A tryptophan stands out among the leucines, threonines and arginines that line the binding site of this target, a bacterial MarR family transcriptional regulator.

Target sequence: MTGEGGNDDFWLDGETKVAESPGDHGEETRLWLRLLTCSTLVETEVRRRLRDEFGFTLPRFDLLAQLERAHDGMVLGEISKRMMVSPGNLTALVERLVESGHVTRSPSTEDRRVQIVALTPYGRDAFRSMAERHGEWIGDFFGDLSTRDRQRLITALGKLKQSVRKALANRG

The starting binder is a 70-residue minibinder that meets the site with two helices.

Starting sequence: NKEIEKMIEPFEEEIEVVEQKLKNYKKAAKEVKKHSSKEDQKEIDEFLEMVQKDLDELIKKRDELKKMLQ

The predicted pose of the binder on its target:
């Protein structure tokens, strides 16, 4: 197992940032678990609705979302890194999306072994339709939060993101 | 056969993602539990059970479709 302090541990610990420090870290642990639980609840329901309303999957939706921001497409290796999906499974996802007409895959003009993936007009339209519904679902999930509570949460999570990035830069 | 196989693909895609997340969460949970109160350990277990239940449901639906293939 390469997880004993190797890339797997760094990779996972960097995202969770659950320290092994002595002392009372119960509040930080509960915060971390609360974040994971909320994220998982939202993700599970989004997955179900994408399947039911569009016959689509969350990995496919996430891939289209990455490409929406990449006007000229994105290198396959970059997509794999951003989505944290194995290269083999990403290749299979892309092949299915090429077959369904949502994306194109073409070699880079600079290096033919490098593959560029980009949305087709059909894929962009399909993504925008799903993204609209996705936004409505998110609105429903967060609807019981007051505007004030949403603003406070956004601010606090921004500070958390900065704190995590600082800790990763110090590695310590 | 091809129609059923296409119905299975979405579940296989999602199963792979959730399985990997569960493996990662279990590994992190093992380390976190070493320094956690009993109350926090229970909360960690409840989270892991929630993810496991999600995975089990996906597998069950995928397996039901596979039976139709045979």
């Amino acid at each position: 197992m390469t997880g004993e302090g190797g890339n797997d541990d760094f990779w996972l610990d960097g995202e969770t940032k659950v320290a092994e420090s002595p002392g009372d870290h119960g509040e930080e642990t509960r915060l971390w678990l609360r974040l994971l639980t909320c994220s998982t609840l939202v993700e599970t329901e989004v997955r179900r609705r994408l399947r039911d309303e569009f016959g689509f999957t969350l990995p496919r939706f996430d891939l289209l979302a990455q490409l929406e921001r990449a006007h000229d497409g994105m290198v396959l290796g970059e997509i794999s890194k951003r989505m944290m999906v194995s290269p083999g499974n990403l290749t299979a996802l892309v092949e299915r999306l090429v077959e369904s007409g949502h994306v194109t895959r073409s070699p880079s003009t600079e290096d033919r072994r490098v593959q560029i993936v980009a949305l087709t007009p059909y894929g962009r339209d399909a993504f925008r339709s799903m993204a609209e519904r996705h936004g409505e679902w998110i609105g429903d999930f967060f609807g019981d939060l007051s505007t004030r509570d949403r603003q406070r949460l956004i601010t606090a999570l921004g500070k958390l993101k900065q704190s995590v990035r600082k800790a990763l830069a110090n590695r310590g | 056969n091809k129609e059923i196989e296409k119905m299975i693909e979405p579940f296989e895609e999602e199963i792979e993602v959730v399985e990997q997340k569960l493996k990662n969460y279990k590994k992190a949970a093992k380390e976190v539990k070493k320094h956690s109160s009993k109350e926090d350990q229970k909360e960690i277990d409840e989270f892991l059970e929630m993810v496991q239940k999600d995975l089990d449901e996906l597998i069950k639906k995928r397996d039901e479709l596979k039976k139709m293939l045979q």

Each step makes one or more replacements in the binder and compares the result with the working design, the best one so far. All structures and outcomes here are computed predictions about the interface, not measurements.

Problem: Is E13P, in the first helix, predicted to be favourable for binding?

Solution: No, it is unfavourable. Binder Glu13 hydrogen-bonds to target Thr57 and forms salt bridges with target Arg60 and Arg96. Proline keeps no steady contact, and the binder moves on the target. Losing the carboxylate probably hurts, and proline may also strain the helix. The starting design stays.

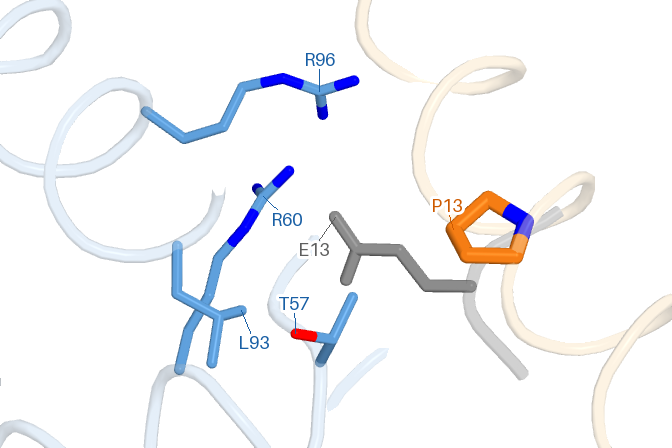
E13P near target Thr57, Arg60 and Arg96, with the old side chain gray, the new one orange and target residues blue. Only one of the repeated predictions is pictured each time, with dashes for its possible hydrogen bonds; the text follows the consensus of the predictions, so the two can differ.

Problem: Does the E14Q variant, altered one position along, hold the target more tightly in the model?

Solution: Seemingly not; its grip loosens. Glutamine lies against target Arg47 and Thr57 as binder Glu14 does, but loses the salt bridge to target Arg51. The side chains are similar in size, so the missing charge is the likely cause. Glu14 stays.

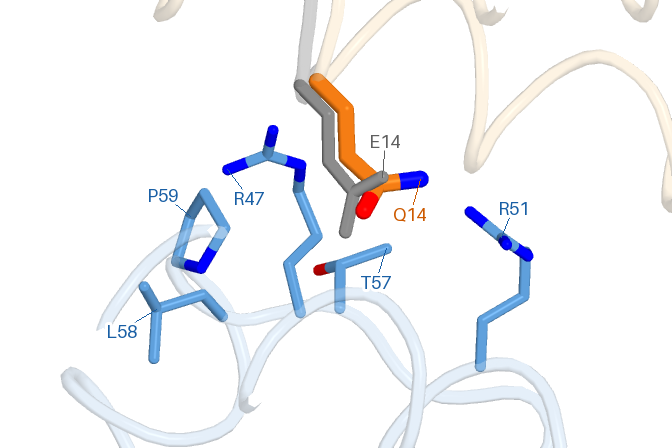
E14Q beside target Arg47, Arg51 and Thr57.

Problem: Is predicted binding lost with P10V, in the first helix?

Solution: No, it rises greatly. Binder Pro10 touches target Thr57, while valine also reaches target Arg51. Binder Met7 and Glu14 settle against that arginine too, and Glu14 gains a salt bridge to target Arg47, although binder Asp54 lets go of target Thr44. Valine restores a backbone NH and offers a branched nonpolar surface, which may seat the helix better. This becomes the working design.

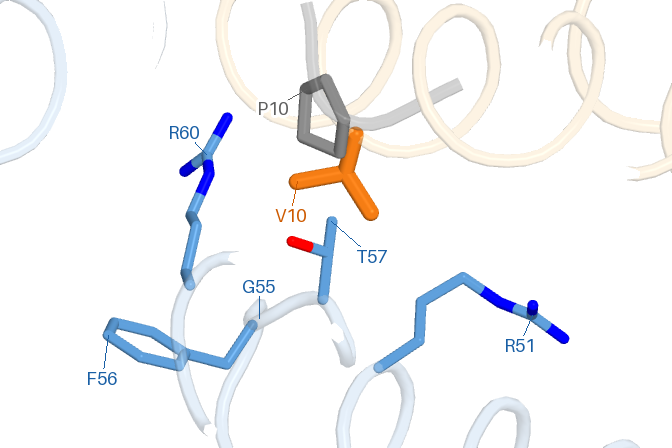
P10V with target Arg51, Gly55 and Thr57.

Problem: Do the predictions favour E9W and E13Q in the first helix, together with D54Y in the second?

Solution: No, the set is strongly unfavourable. Binder Glu9 and Glu13 pair with target Arg60 and Arg96, and binder Asp54 with target Arg47. With all three acids gone, the binder cannot be placed reliably, so its new contacts are unknown. Lost charge pairing is a plausible cause, but no single replacement can be blamed. None is kept.

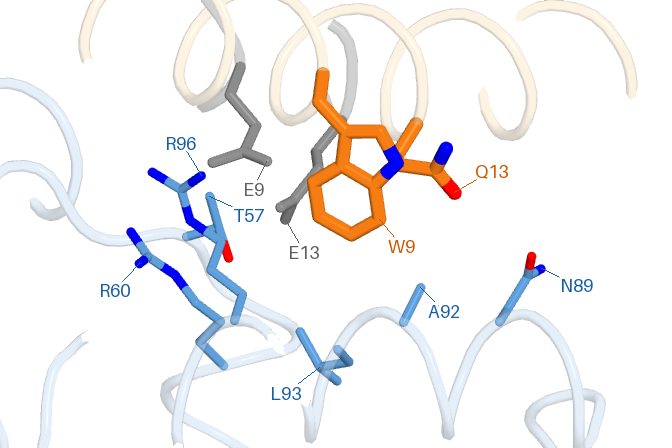
E13Q and E9W near target Thr57, Arg60 and Arg96.

Problem: Does I44V, in the second helix, tighten the modelled grip?

Solution: Seemingly not; the grip stays similar. Binder Ile44 rests on target Leu33, which the shorter valine only grazes. That small hydrophobic contact appears to contribute little. The working design is unchanged.

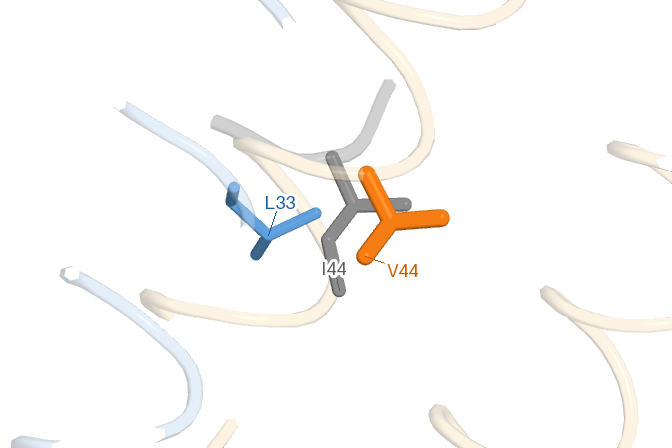
I44V next to target Leu33.

Problem: Does computed binding decline when E9D is combined with E43M and I44W?

Solution: No, it improves. Binder Trp44 spreads over target Trp32, Leu33 and Leu36, where isoleucine reaches only Leu33. Binder Met43 stays against target Leu33 but gives up the glutamate's salt bridge to target Arg34. Binder Asp9 pairs with target Arg96 but no longer with Arg60. Fuller cover of the hydrophobic patch may explain the gain, though no replacement is tested alone. All three enter the working design.

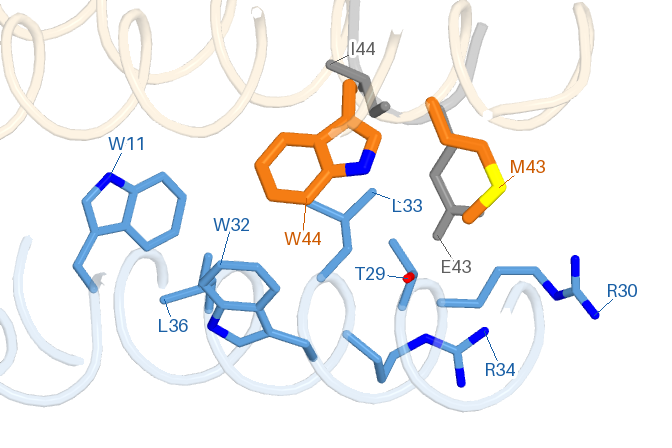
I44W and E43M among target Trp32, Leu33, Arg34 and Leu36.

Problem: Is F47I, in the second helix, expected to help binding?

Solution: No, it is unfavourable. Binder Phe47 covers target Leu33, Leu36, Thr37 and Thr40. Isoleucine keeps only Leu36 and Thr37, and binder Trp44 loses touch with target Trp32. Small gains elsewhere apparently cannot make up for the ring's broad surface. Phe47 stays.

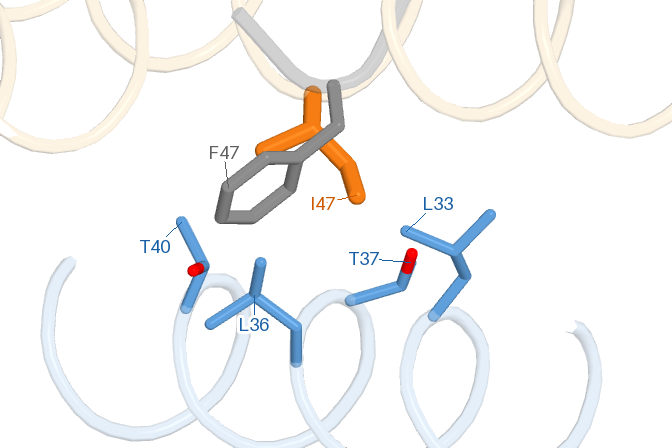
F47I against target Leu33, Leu36, Thr37 and Thr40.

Problem: With E31Q in the first helix and L58F in the second, is the binder predicted to hold on more tightly?

Solution: Seemingly not; its hold weakens. Binder Gln31 loses the glutamate's contact with target Gly14, and binder Phe58, like the leucine, only brushes target Arg51. Elsewhere, salt bridges break between binder Glu14 and target Arg51 and between binder Asp54 and target Arg47. These indirect losses may explain the decline. Neither replacement is kept.

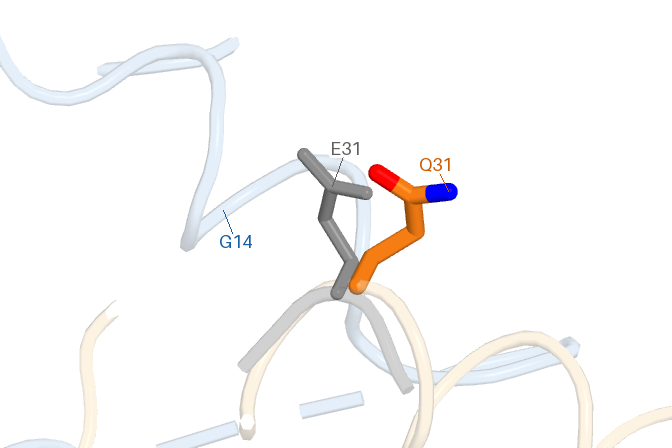
E31Q near target Gly14.

Problem: Is binding lost in the model with E14L?

Solution: Yes, it falls sharply. Leucine still lies against target Arg47 and Arg51 and adds target Thr57, but it cannot form the glutamate's salt bridges to those arginines. Binder Met7 also leaves target Arg51. As with glutamine, contact seems a poor substitute for negative charge here. The working design stands.

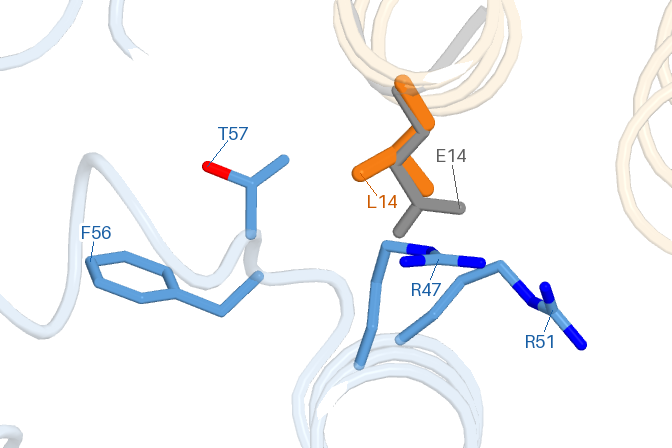
E14L beside target Arg47, Arg51 and Thr57.

Problem: Are E14D and E31V, both in the first helix, favourable by prediction?

Solution: The pair is neutral, neither favourable nor harmful. Binder Asp14 keeps the salt bridge to target Arg51 and touches target Arg47 without pairing with it. Binder Val31 loses target Gly14, while binder Val10 gains target Gly55. A shorter acid seems adequate at position 14, but the pair is not adopted.

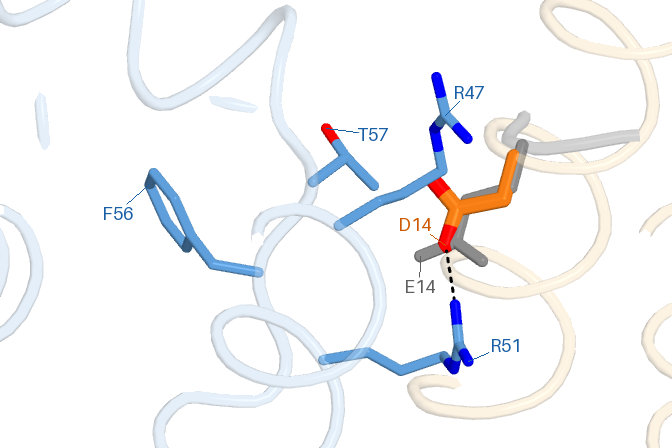
E14D facing target Arg47 and Arg51.

Problem: Does the D54P variant have a firmer computed grip?

Solution: Seemingly not; it is about the same. Binder Asp54 forms a salt bridge with target Arg47, whereas proline rests against target Thr44. Binder Lys61 also moves away from the like charge of target Arg51. Gains and losses may cancel, though the contacts do not explain why proline is tolerated in this helix. Asp54 stays.

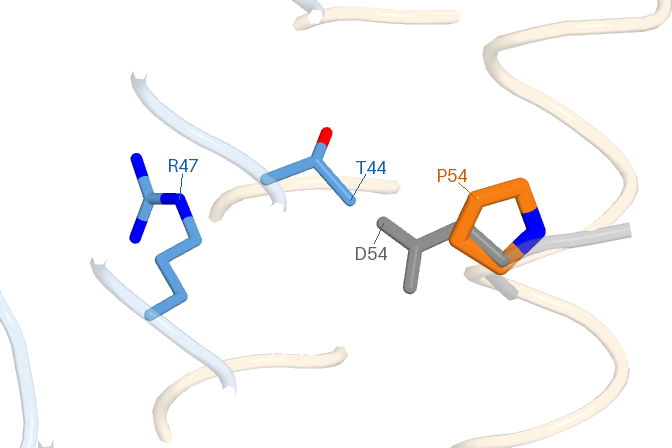
D54P with target Thr44 and Arg47.

Problem: Does predicted binding drop with E13D, E31M and L58Y together?

Solution: Yes, steeply. Binder Asp13 forms salt bridges with target Arg60 and Arg96 but lacks the glutamate's hydrogen bond and close fit to target Thr57. Binder Met31 has no steady contact, and binder Tyr58 gains a hydrogen bond to target Arg47. Charge alone may be insufficient at position 13, although the other replacements could contribute. All are discarded.

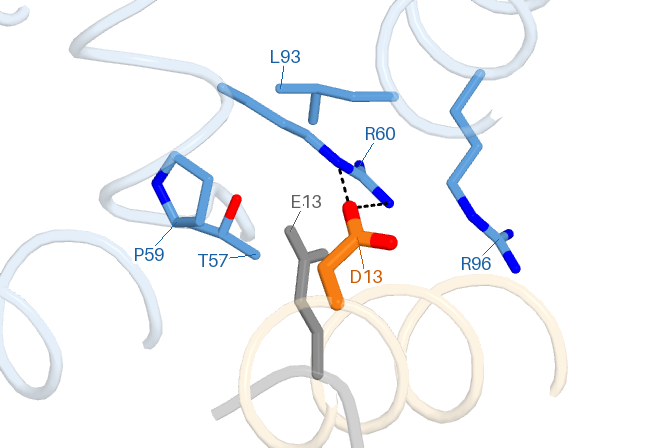
E13D near target Thr57, Arg60 and Arg96.

Problem: Is E13A with E16D, a helical turn away, a favourable change in the model?

Solution: No, it is very unfavourable. Binder Ala13 loses the hydrogen bond to target Thr57 and the salt bridge to target Arg60. Binder Asp16 loses only the glutamate's glancing contact with target Asn89. Position 13 is therefore the likelier cause, though it is not isolated. The working design is retained.

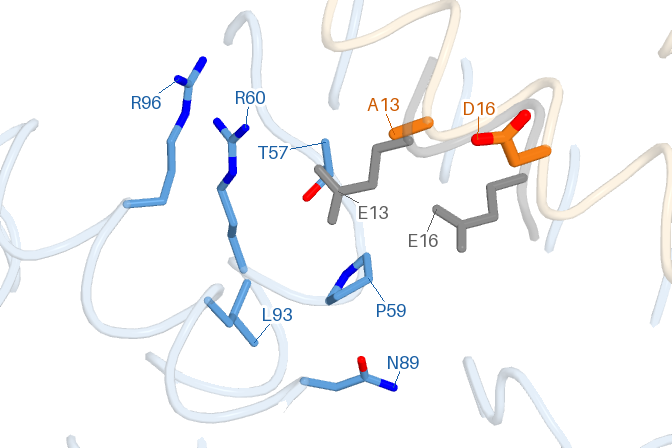
E13A and E16D near target Thr57, Arg60 and Asn89.

Problem: Is a variant with D9G and F47R expected to hold the target more tightly?

Solution: Seemingly not; its grip loosens greatly. Binder Gly9 cannot pair with target Arg96 as aspartate does, and the new binder arginine keeps only target Leu36 from the patch that phenylalanine covers. The binder repositions, breaking the links from its Glu13 to target Thr57 and from its Asp40 to target Arg30. A charge on a largely nonpolar patch and a helix-weakening glycine could both hurt. Neither is kept.

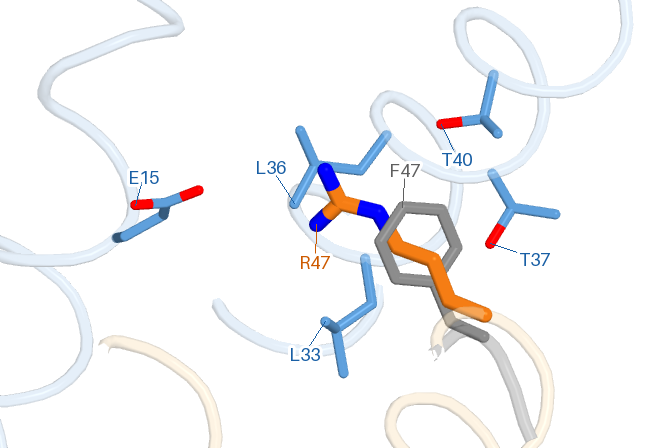
F47R over target Leu33, Leu36, Thr37 and Thr40.

Problem: Is modelled binding lost with E13Y and D54E?

Solution: Yes, it declines sharply. Binder Tyr13 leans on target Pro59, giving up the glutamate's bonds to target Thr57 and Arg60, and the binder sits differently. Binder Glu54 keeps the salt bridge to target Arg47 and adds a hydrogen bond to target Thr44. The losses at position 13 probably dominate. The pair is set aside.

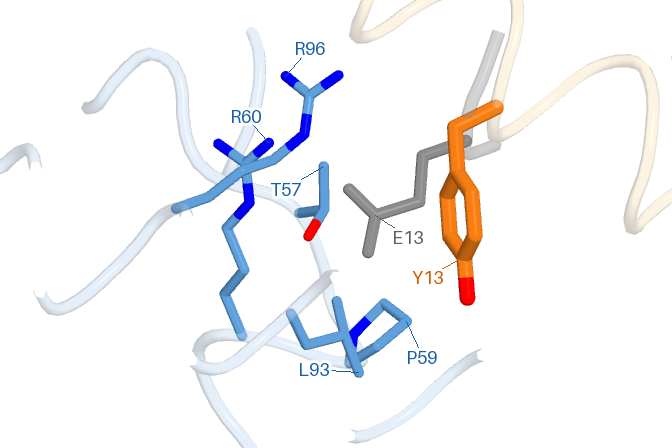
E13Y near target Thr57, Pro59 and Arg60.

Problem: Do the predictions favour E14D combined with D54E?

Solution: Yes, the pair is favourable. Binder Asp14 keeps the salt bridge to target Arg51, though not the one to target Arg47. Binder Glu54 pairs with that Arg47 and, being longer than aspartate, also hydrogen-bonds to target Thr44. Binder Val18 gains contact with target Arg47. The two acids may share the arginines more effectively, but neither is tested alone. Both join the working design.

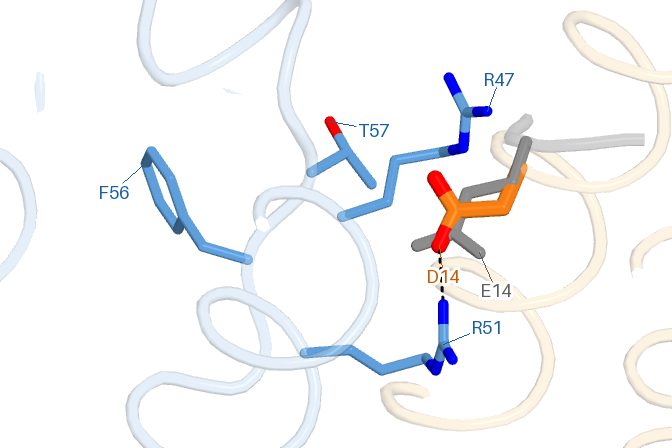
E14D alongside target Arg47 and Arg51.

Problem: Do E13I and F47Y together strengthen the computed hold?

Solution: Seemingly not; it slackens. Binder Ile13 touches target Thr57 and Pro59 but loses the hydrogen bond to Thr57 and the salt bridges to target Arg60 and Arg96, which binder Asp9 takes up. Binder Tyr47 preserves the ring's contacts and adds a hydrogen bond to target Thr40. Losing Glu13 is the likelier cost, and the effect of tyrosine alone is unknown. Neither is adopted.

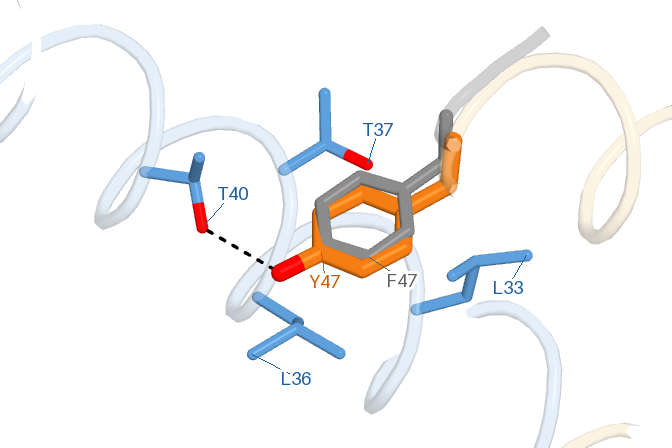
F47Y against target Leu33, Leu36, Thr37 and Thr40.

The best design overall carries E9D, P10V, E14D, E43M, I44W and D54E. It is predicted to bind far better than the start, and its interface is modelled with confidence.

Final sequence: NKEIEKMIDVFEEDIEVVEQKLKNYKKAAKEVKKHSSKEDQKMWDEFLEMVQKELDELIKKRDELKKMLQ

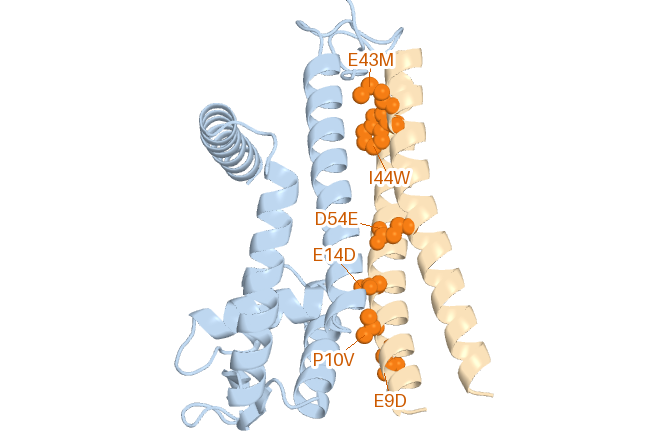
The final complex, with the target pale blue, the binder pale orange and side chains that differ from the start as orange spheres.

Against this target, the predictions favour acids facing the arginines and broad nonpolar side chains over the leucine patch. On the binder's first helix, they favour glutamate at 13, reaching target Thr57, Arg60 and Arg96; every variant without it fares worse. Position 14 suits either acid, paired with target Arg51, and position 10 does much better with valine than proline.

On the second helix, the favoured design has phenylalanine at 47, spanning target Leu33 to Thr40. It also has tryptophan at 44 against target Trp32, methionine at 43 against target Leu33, and glutamate at 54 linking target Thr44 and Arg47, although these three are supported only in combinations. The predictions argue against removing the charge at binder position 14, shortening or neutralising binder Glu13, and giving up the aromatic ring at binder position 47.